The target is a Roadblock/LAMTOR2 domain-containing protein from Thermoprotei, with the sequence: MRLEEMLAELVRKSMGELERAVVATQDGVVVAASNPSELDDLVAALGAAVVAGCDEAFKQHFSAGVSEVMVELDDGRRVLLRGLGDKILCLVTRRSPNLGLVYYLLDRYAGQLAEAGGGEGG

The starting binder is a nanobody of 124 residues: QVQLQESGGGLVQAGGSLRLSCATSTHISDLNYVAWFRQAPGKEREFVAVLFVGQGFTDYANSVKNRFTISRDNAKNTVYLQMNSLKPEDTAVYYCAAPLKDARITGVWEGVNWGQGTQVTVSS

Computed backbone of the complex, before any changes:
């Protein structure tokens, strides 16, 4: 399954909890999106900047990189940013989301996402 | 803190059926989800089935799909696991787990309380 199709399936299976899913390069370029829009470029750029900034800071002081960042917006939406091989998975939720379902779906699709988004062949 | 109590386990012949019950101390509508797990001797606890209460979404481990069905009875504050076409490899202690609707969740299966478990033994 292509990465775009898998991201779209993830959003559909979320039953409205996810508004969009984007995979970006470490420098903020969109690789794939669940529902292509002008917001994808912004989400990718912000996601990469947040992850890179946090990762650099924590590596300097804790000798550990960042694997995941959760941002809570003041309207109750969440932006989940996690590593996907050499790329970044960016999830934008609805307001006050069921994170249980979001995390369940991520766990369910973890292997497929890793193969599609981070594999050397792909 | 929600309390969970499993029941309905027992000994059954291969091909048979059992229905497990997970009684909750609160209304089911106060829970984020109810999940069933199982653990065979010497193995890690593994996911079986989940019901996300607000969304009505259900899902199953591949090994039990089309044989097991999760359902609920709100009036009885009980979630069920109907197990059909049982196989010897389904032998395990079965646990239900649930987090409250407003629990702070930071990962899959986080914030859950566990029941004490009910033994299911499937003979060949």
């Amino acid at each position: 399954m292509r990465l775009e199709e898998m991201l779209a399936e993830l959003v559909r299976k979320s039953m409205g909890e996810l508004e969009r899913a984007v995979v970006a390069t470490q420098d903020g370029v969109v690789v794939a999106a669940s529902n292509p829009s002008e917001l994808d470029d912004l989400v990718a750029a912000l996601g990469a900047a947040v992850v890179a900034g946090c990762d650099e800071a924590f590596k300097q002081h804790f000798s550990a990189g960042v694997s995941e960042v959760m941002v809570e917006l003041d309207d109750g939406r969440r932006v989940l940013l996690r590593g996907l091989g050499d790329k970044i998975l960016c999830l934008v939720t609805r307001r006050s989301p069921n994170l249980g379902l979001v995390y369940y779906l991520l766990d369910r699709y973890a292997g497929q996402l890793a193969e599609a988004g981070g594999g050397e062949g792909g | 803190q929600v309390q969970l109590q499993e029941s309905g386990g027992g000994l059954v012949q291969a091909g048979g059926s059992l229905r497990l019950s997970c009684a909750t101390s609160t209304h089911i509508s106060d829970l984020n989800y109810v999940a069933w797990f199982r653990q065979a001797p010497g193995k890690e606890r593994e996911f079986v089935a989940v019901l996300f209460v607000g969304q009505g979404f259900t899902d199953y481990a591949n090994s039990v799909k089309n044989r097991f069905t999760i359902s609920r009875d709100n009036a009885k504050n009980t979630v069920y696991l109907q197990m059909n076409s049982l196989k010897p490899e389904d032998t395990a202690v079965y646990y239900c787990a649930a987090p409250l609707k407003d629990a702070r969740i930071t990962g899959v299966w986080e914030g859950v309380n566990w029941g004490q478990g009910t033994q299911v033994t499937v003979s060949s």

The site is largely helical. The target's L99, G100, L101, Y103, Y104 and L105 offer a mostly nonpolar surface, bordered by its loop residues M15, E17, P97 and N98 and its charged E68, R82, D107 and R108. Both chains are numbered sequentially, without an antibody numbering scheme.

All structures and binding outcomes here are computational predictions, and none has been measured. Each trial mutates the baseline, meaning the best binder up to that point.

## Trial 1: positions 52 and 109

Changing F to I at position 52 and W to G at position 109 is expected to hurt binding severely. In the baseline, F52 of CDR2 lies against the target's G100, L101 and Y104, and W109 of CDR3 meets the same tyrosine. The variant cannot be placed reliably. Lost aromatic surface is a plausible cause, though either mutation could be responsible.

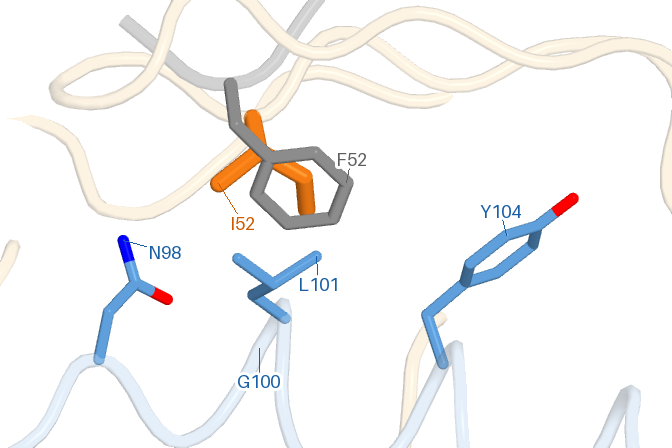
F to I at position 52, with the old side chain in gray, the new one in orange and the target's N98, G100, L101 and Y104 in blue. Dashes in these pictures mark polar contacts in a single prediction; the text follows the consensus of the predictions, so the two can differ.

## Trial 2: positions 52 and 59

With F to W at position 52 and D to P at position 59, predicted affinity falls sharply. The binder's D59, in CDR2, rests against the target's Y104, hydrogen bonds to it and forms a salt bridge with the target's R108. Proline can supply neither polar interaction, and tryptophan may crowd the space that phenylalanine fills. No dependable complex emerges.

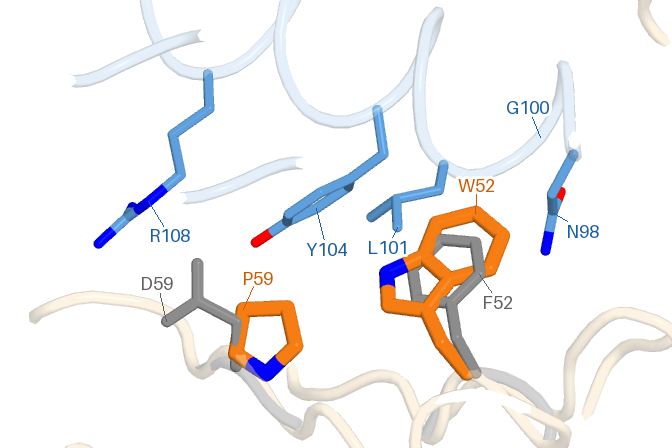
F to W at position 52 and D to P at position 59, overlaid on the baseline pose near the target's G100, L101, Y104 and R108.

## Trial 3: position 32

Mutating N to A at position 32 gives a design that underperforms in silico. The CDR1 asparagine hydrogen bonds to the target's N98, whereas alanine does so only through its backbone. The side-chain amide therefore seems to offer something the backbone cannot replace.

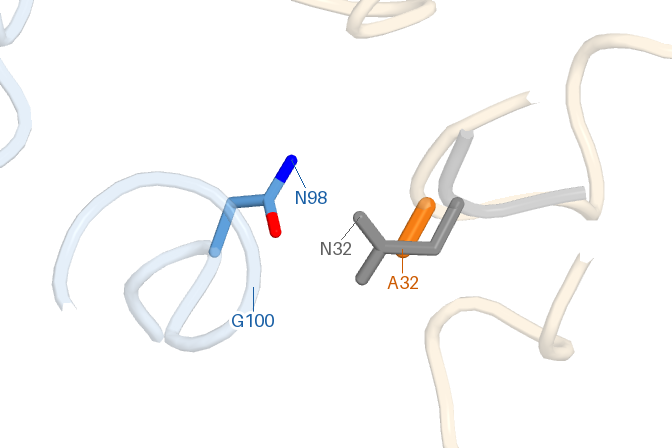
N to A at position 32, beside the target's N98 and G100.

## Trial 4: position 59

Predicted affinity drops steeply on changing D to S at position 59. Serine is uncharged and shorter than aspartate, so it cannot keep the salt bridge to the target's R108 and may not reach its Y104. This mutation alone leaves the binder without a credible placement, suggesting that D59 anchors it.

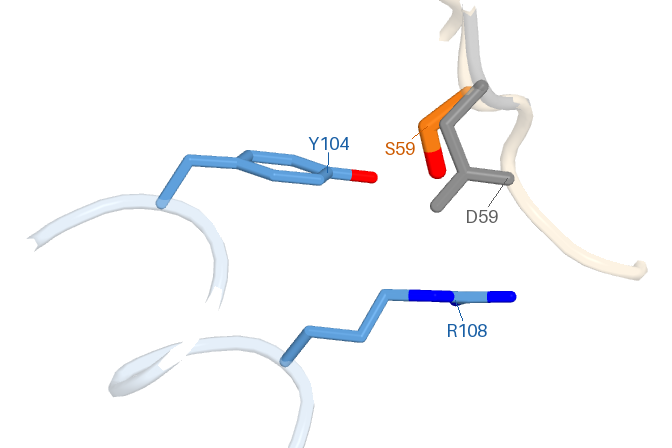
D to S at position 59, overlaid on the baseline pose beside the target's Y104 and R108.

## Trial 5: positions 59 and 108

Combining D to V at position 59 with V to I at position 108 is expected to hurt greatly. The binder's V108, in CDR3, contacts the target's Y103 and D107, but the variant's pose is too uncertain to show how isoleucine fits. Losing the carboxylate at position 59 could explain the result by itself.

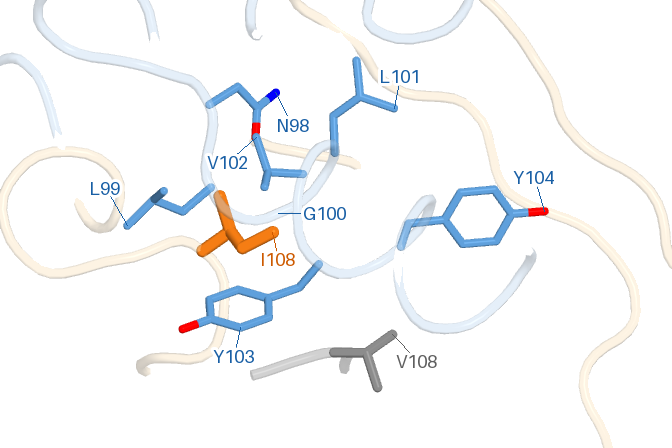
V to I at position 108, overlaid on the baseline pose near the target's G100, Y103 and Y104.

## Trial 6: positions 55 and 106

Changing Q to E at position 55 and T to V at position 106 leaves predicted affinity about level, and the baseline stands. Q55 of CDR2 sits against the target's M15, N98 and L101 and hydrogen bonds to its E17 and N98. Glutamate, similar in shape, keeps that packing and the bond to N98, but trades the bond to E17 for a close approach of like charges.

In CDR3, residue 106 only grazes the target before and after, and I105 loses contact with the target's G100. Either these changes cost little or the mutations offset each other.

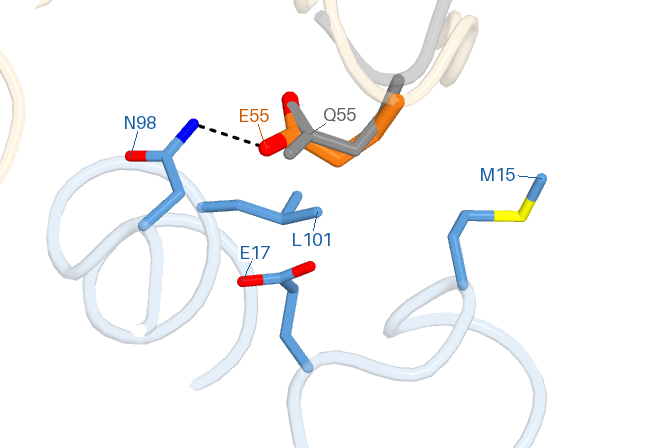
Q to E at position 55, among the target's M15, E17, N98 and L101.

## Trial 7: positions 52 and 59

The variant with F to Q at position 52 and D to L at position 59 underperforms badly in silico. It offers a polar amide to the nonpolar patch around the target's L101, and a hydrocarbon to the target's charged R108. Both mismatches may contribute to its lack of a convincing pose.

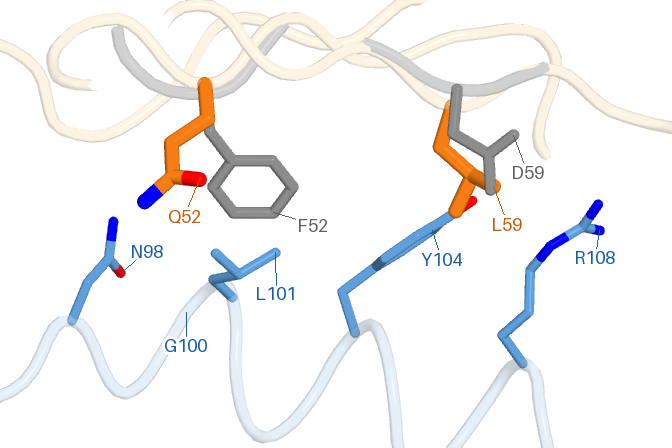
F to Q at position 52 and D to L at position 59, overlaid on the baseline pose near the target's G100, L101, Y104 and R108.

## Trial 8: positions 52 and 106

A large fall in predicted affinity follows F to M at position 52 with T to E at position 106. Methionine is hydrophobic but lacks the flat ring that meets the target's G100 and Y104. Glutamate adds negative charge where threonine brushes the target's E68. With no reliable structure for the variant, both explanations remain open.

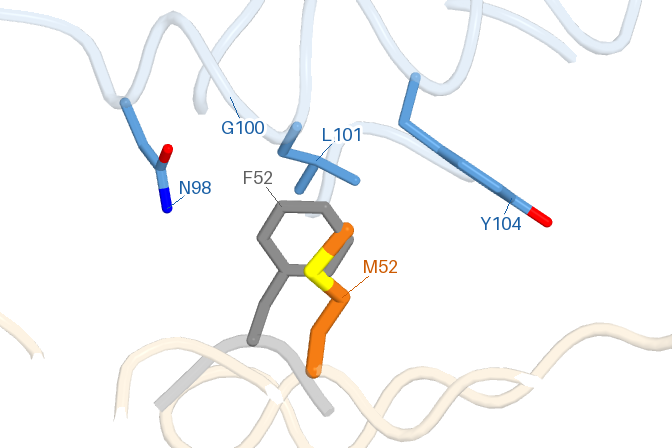
F to M at position 52, beside the target's N98, G100, L101 and Y104.

## Trial 9: positions 55 and 59

Together, Q to R at position 55 and D to E at position 59 are expected to hurt substantially. Arginine could in principle pair with the target's E17, and glutamate retains the charge facing its R108, yet the complex is no longer well defined. Arginine may be too bulky, or position 59 may require the exact reach of aspartate.

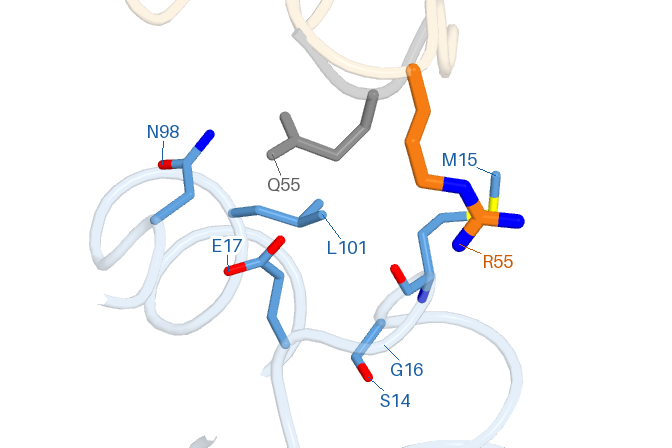
Q to R at position 55, overlaid on the baseline pose near the target's M15, E17, N98 and L101.

## Trial 10: positions 105 and 106

With I to N at position 105 and T to G at position 106, predicted affinity rises, and both mutations enter the baseline. Isoleucine touches the target's L99 and G100, while asparagine keeps only L99. Glycine, like threonine before it, just skims the target's Y103. These contacts do not explain the gain, although both new residues tolerate unusual backbone angles and might relax CDR3.

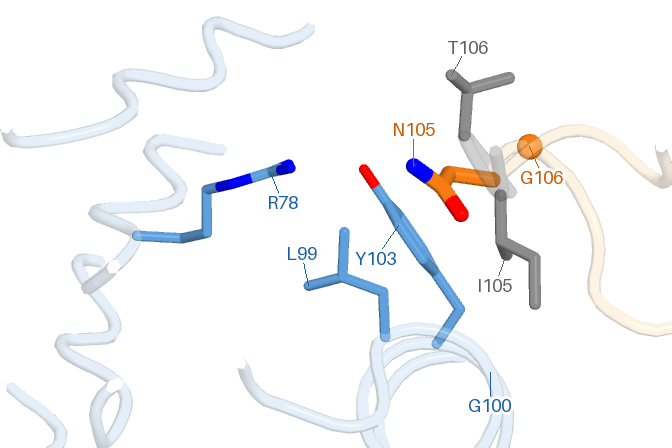
I to N at position 105 and T to G at position 106, near the target's R78, L99, G100 and Y103.

## Trial 11: position 55

On its own, Q to F at position 55 underperforms by a wide margin in silico. Glutamine nestles among the target's M15, E17, N98 and L101, with a hydrogen bond to N98. Phenylalanine is bulkier and cannot form that bond, and the variant finds no trustworthy pose. Given the tolerance of glutamate in trial 6, the position appears to suit a medium-sized polar side chain.

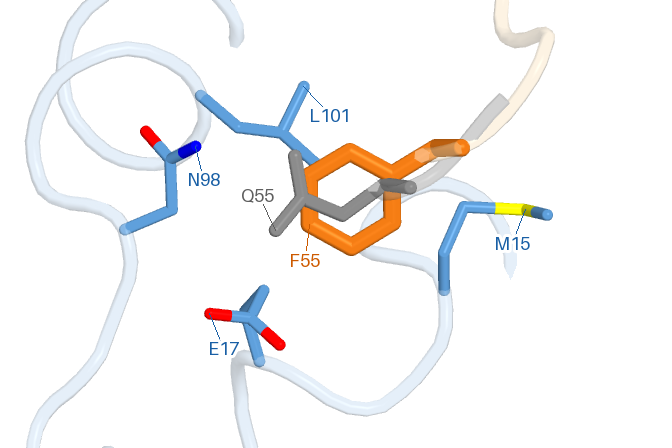
Q to F at position 55, among the target's M15, E17, N98 and L101.

## Trial 12: positions 106 and 109

Mutating G to S at position 106 and W to I at position 109 lowers predicted affinity. Serine gives up glycine's marginal contact with the target's Y103. Isoleucine still reaches the target's Y104, as tryptophan does, but the binder's V108 no longer rests on that ring. A looser enclosure of the tyrosine may be the cause, as may reduced flexibility at position 106.

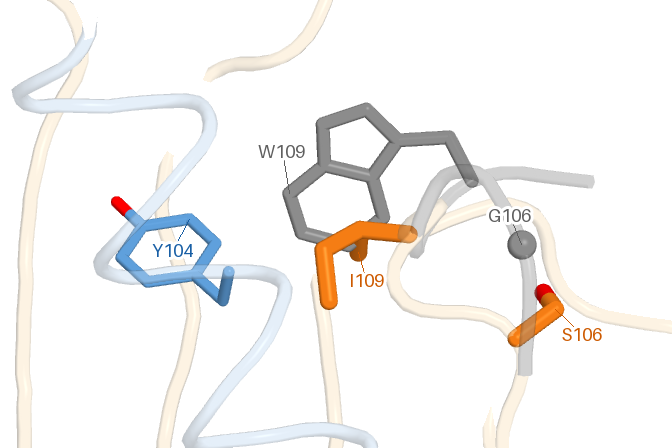
G to S at position 106 and W to I at position 109, with the target's Y104.

## Trial 13: positions 50 and 59

Pairing V to H at position 50 with D to S at position 59 is expected to hurt heavily. Both original CDR2 residues contact the target's Y104, and without them the binder's placement is uncertain. Because this serine is already damaging alone in trial 4, little can be inferred about histidine.

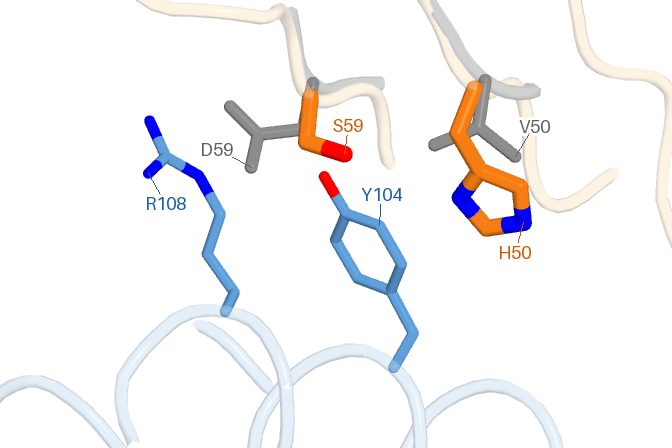
V to H at position 50 and D to S at position 59, overlaid on the baseline pose beside the target's Y104 and R108.

## Trial 14: position 107

The design with G to R at position 107 outperforms the baseline in silico and replaces it. This CDR3 glycine has no persistent contact, whereas arginine forms salt bridges with the target's E68 and D107 and lies against its Y103. The new interactions apparently outweigh any repulsion from the target's nearby R82, and as a lone mutation the arginine can take the credit.

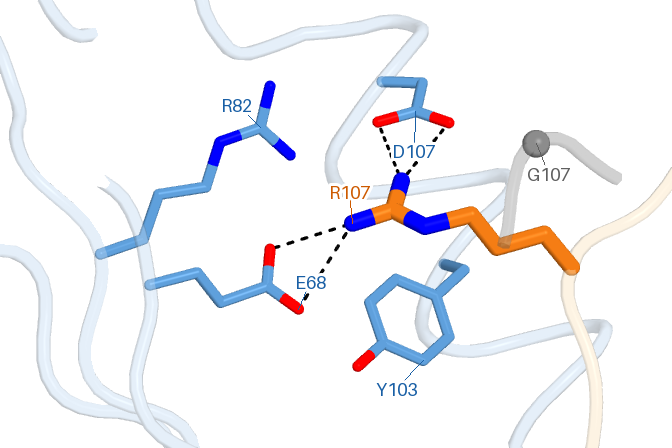
G to R at position 107, with the earlier binder overlaid on the new pose near the target's E68, R82, Y103 and D107.

## Trial 15: positions 99 and 100

Changing P to L at position 99 and L to R at position 100 is expected to help, and both mutations are carried forward. Neither CDR3 position makes steady contact with the target before or after, and the binder's R107 loses its salt bridge to the target's D107. The contacts thus leave the gain unexplained; an indirect effect on loop shape is one possibility.

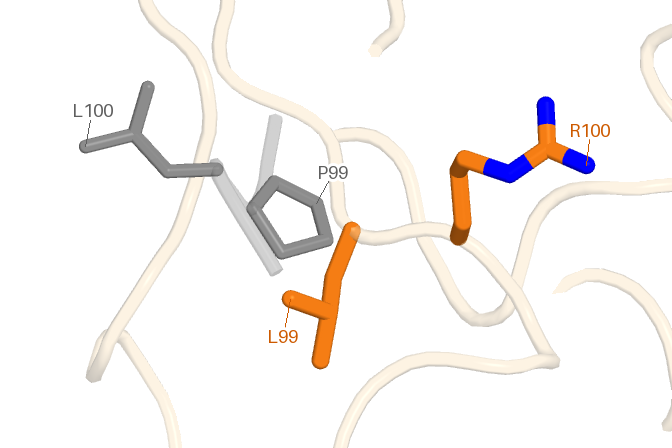
P to L at position 99 and L to R at position 100, with no target residue near enough to draw.

## Trial 16: positions 50 and 57

With V to Y at position 50 and F to W at position 57, predicted affinity falls far below the baseline. The binder's V50 touches the target's Y104, and F57, also in CDR2, covers the target's L101, Y104 and L105. Both replacements are larger and may overfill this region, though no pose is reliable enough to confirm it.

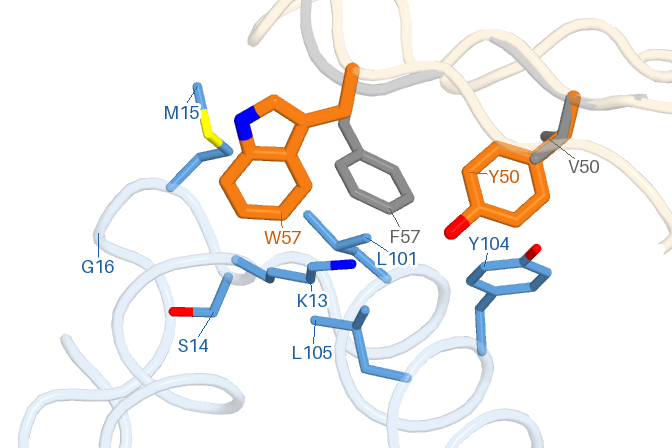
V to Y at position 50 and F to W at position 57, overlaid on the baseline pose near the target's M15, L101, Y104 and L105.

## Trial 17: positions 105 and 107

The combination of N to I at position 105 and R to S at position 107 underperforms severely in silico. In the current baseline, N105 rests on the target's L99 and hydrogen bonds to the backbone of its P97 and L99, while isoleucine merely brushes its G100 and Y103. Serine loses arginine's salt bridge to the target's E68 and most of the contact with its Y103.

Elsewhere, the binder's V108 gains contact with the target's Y103, but the binder's Q55 stops packing against the target's E17, and framework Y60 loses a backbone hydrogen bond to the target's R108. Lost polar interactions probably drive the decline, though it cannot be divided between the mutations.

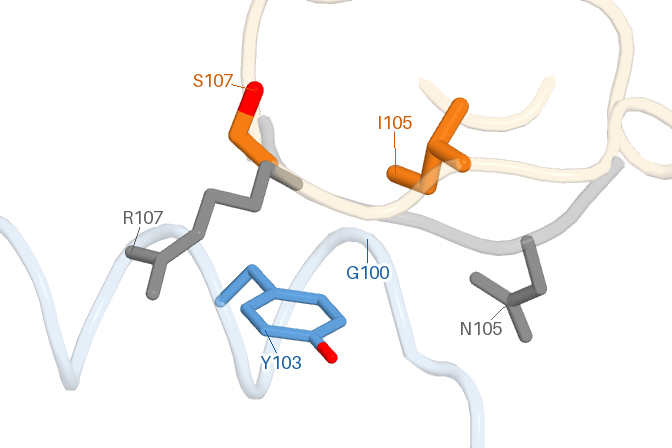
N to I at position 105 and R to S at position 107, with the earlier binder overlaid on the new pose near the target's G100 and Y103.

## The resulting design

The best design comes from trial 15 and carries L99, R100, N105, G106 and R107, all in CDR3. It far outperforms the starting nanobody in silico, and its interface is confidently predicted.

Its sequence is: QVQLQESGGGLVQAGGSLRLSCATSTHISDLNYVAWFRQAPGKEREFVAVLFVGQGFTDYANSVKNRFTISRDNAKNTVYLQMNSLKPEDTAVYYCAALRKDARNGRVWEGVNWGQGTQVTVSS

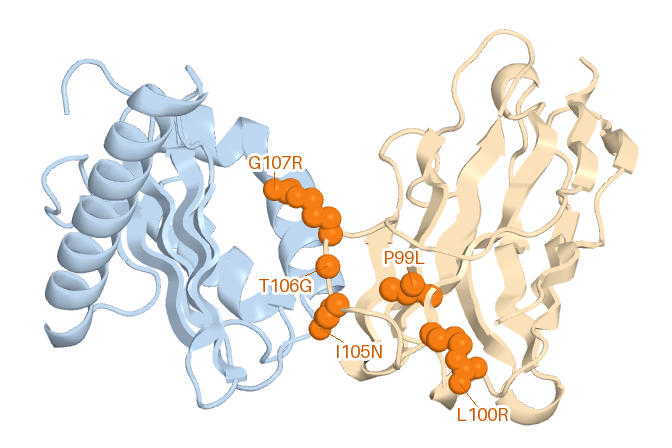
The whole complex, with the target in pale blue, the binder in pale orange and the side chains that differ from the start as orange spheres.

## What the predictions favor

The predictions favor a binder that surrounds the target's Y104 with aromatic and aliphatic side chains, here framework F47 together with V50, F52, F57, V108 and W109. Beside them belongs aspartate at position 59, linking that tyrosine to the target's R108. Every variant lacking it has far lower predicted affinity, although only serine is tested alone.

At the rim, the favored chemistry is polar: asparagine at position 32 and glutamine, or perhaps glutamate, at 55 toward the target's N98, and arginine at 107 toward its E68 and Y103. Asparagine at 105, which can bond to the target's backbone, is favored alongside glycine at 106. The binder's L99 and R100 are likewise supported only as a pair.

The changes to avoid are removing the binder's D59 or the amide of its N32, and placing a bulky hydrophobic ring at position 55. On the weaker evidence of paired mutations, the predictions also discourage replacing the binder's F52, shrinking its W109 or enlarging its V50 and F57.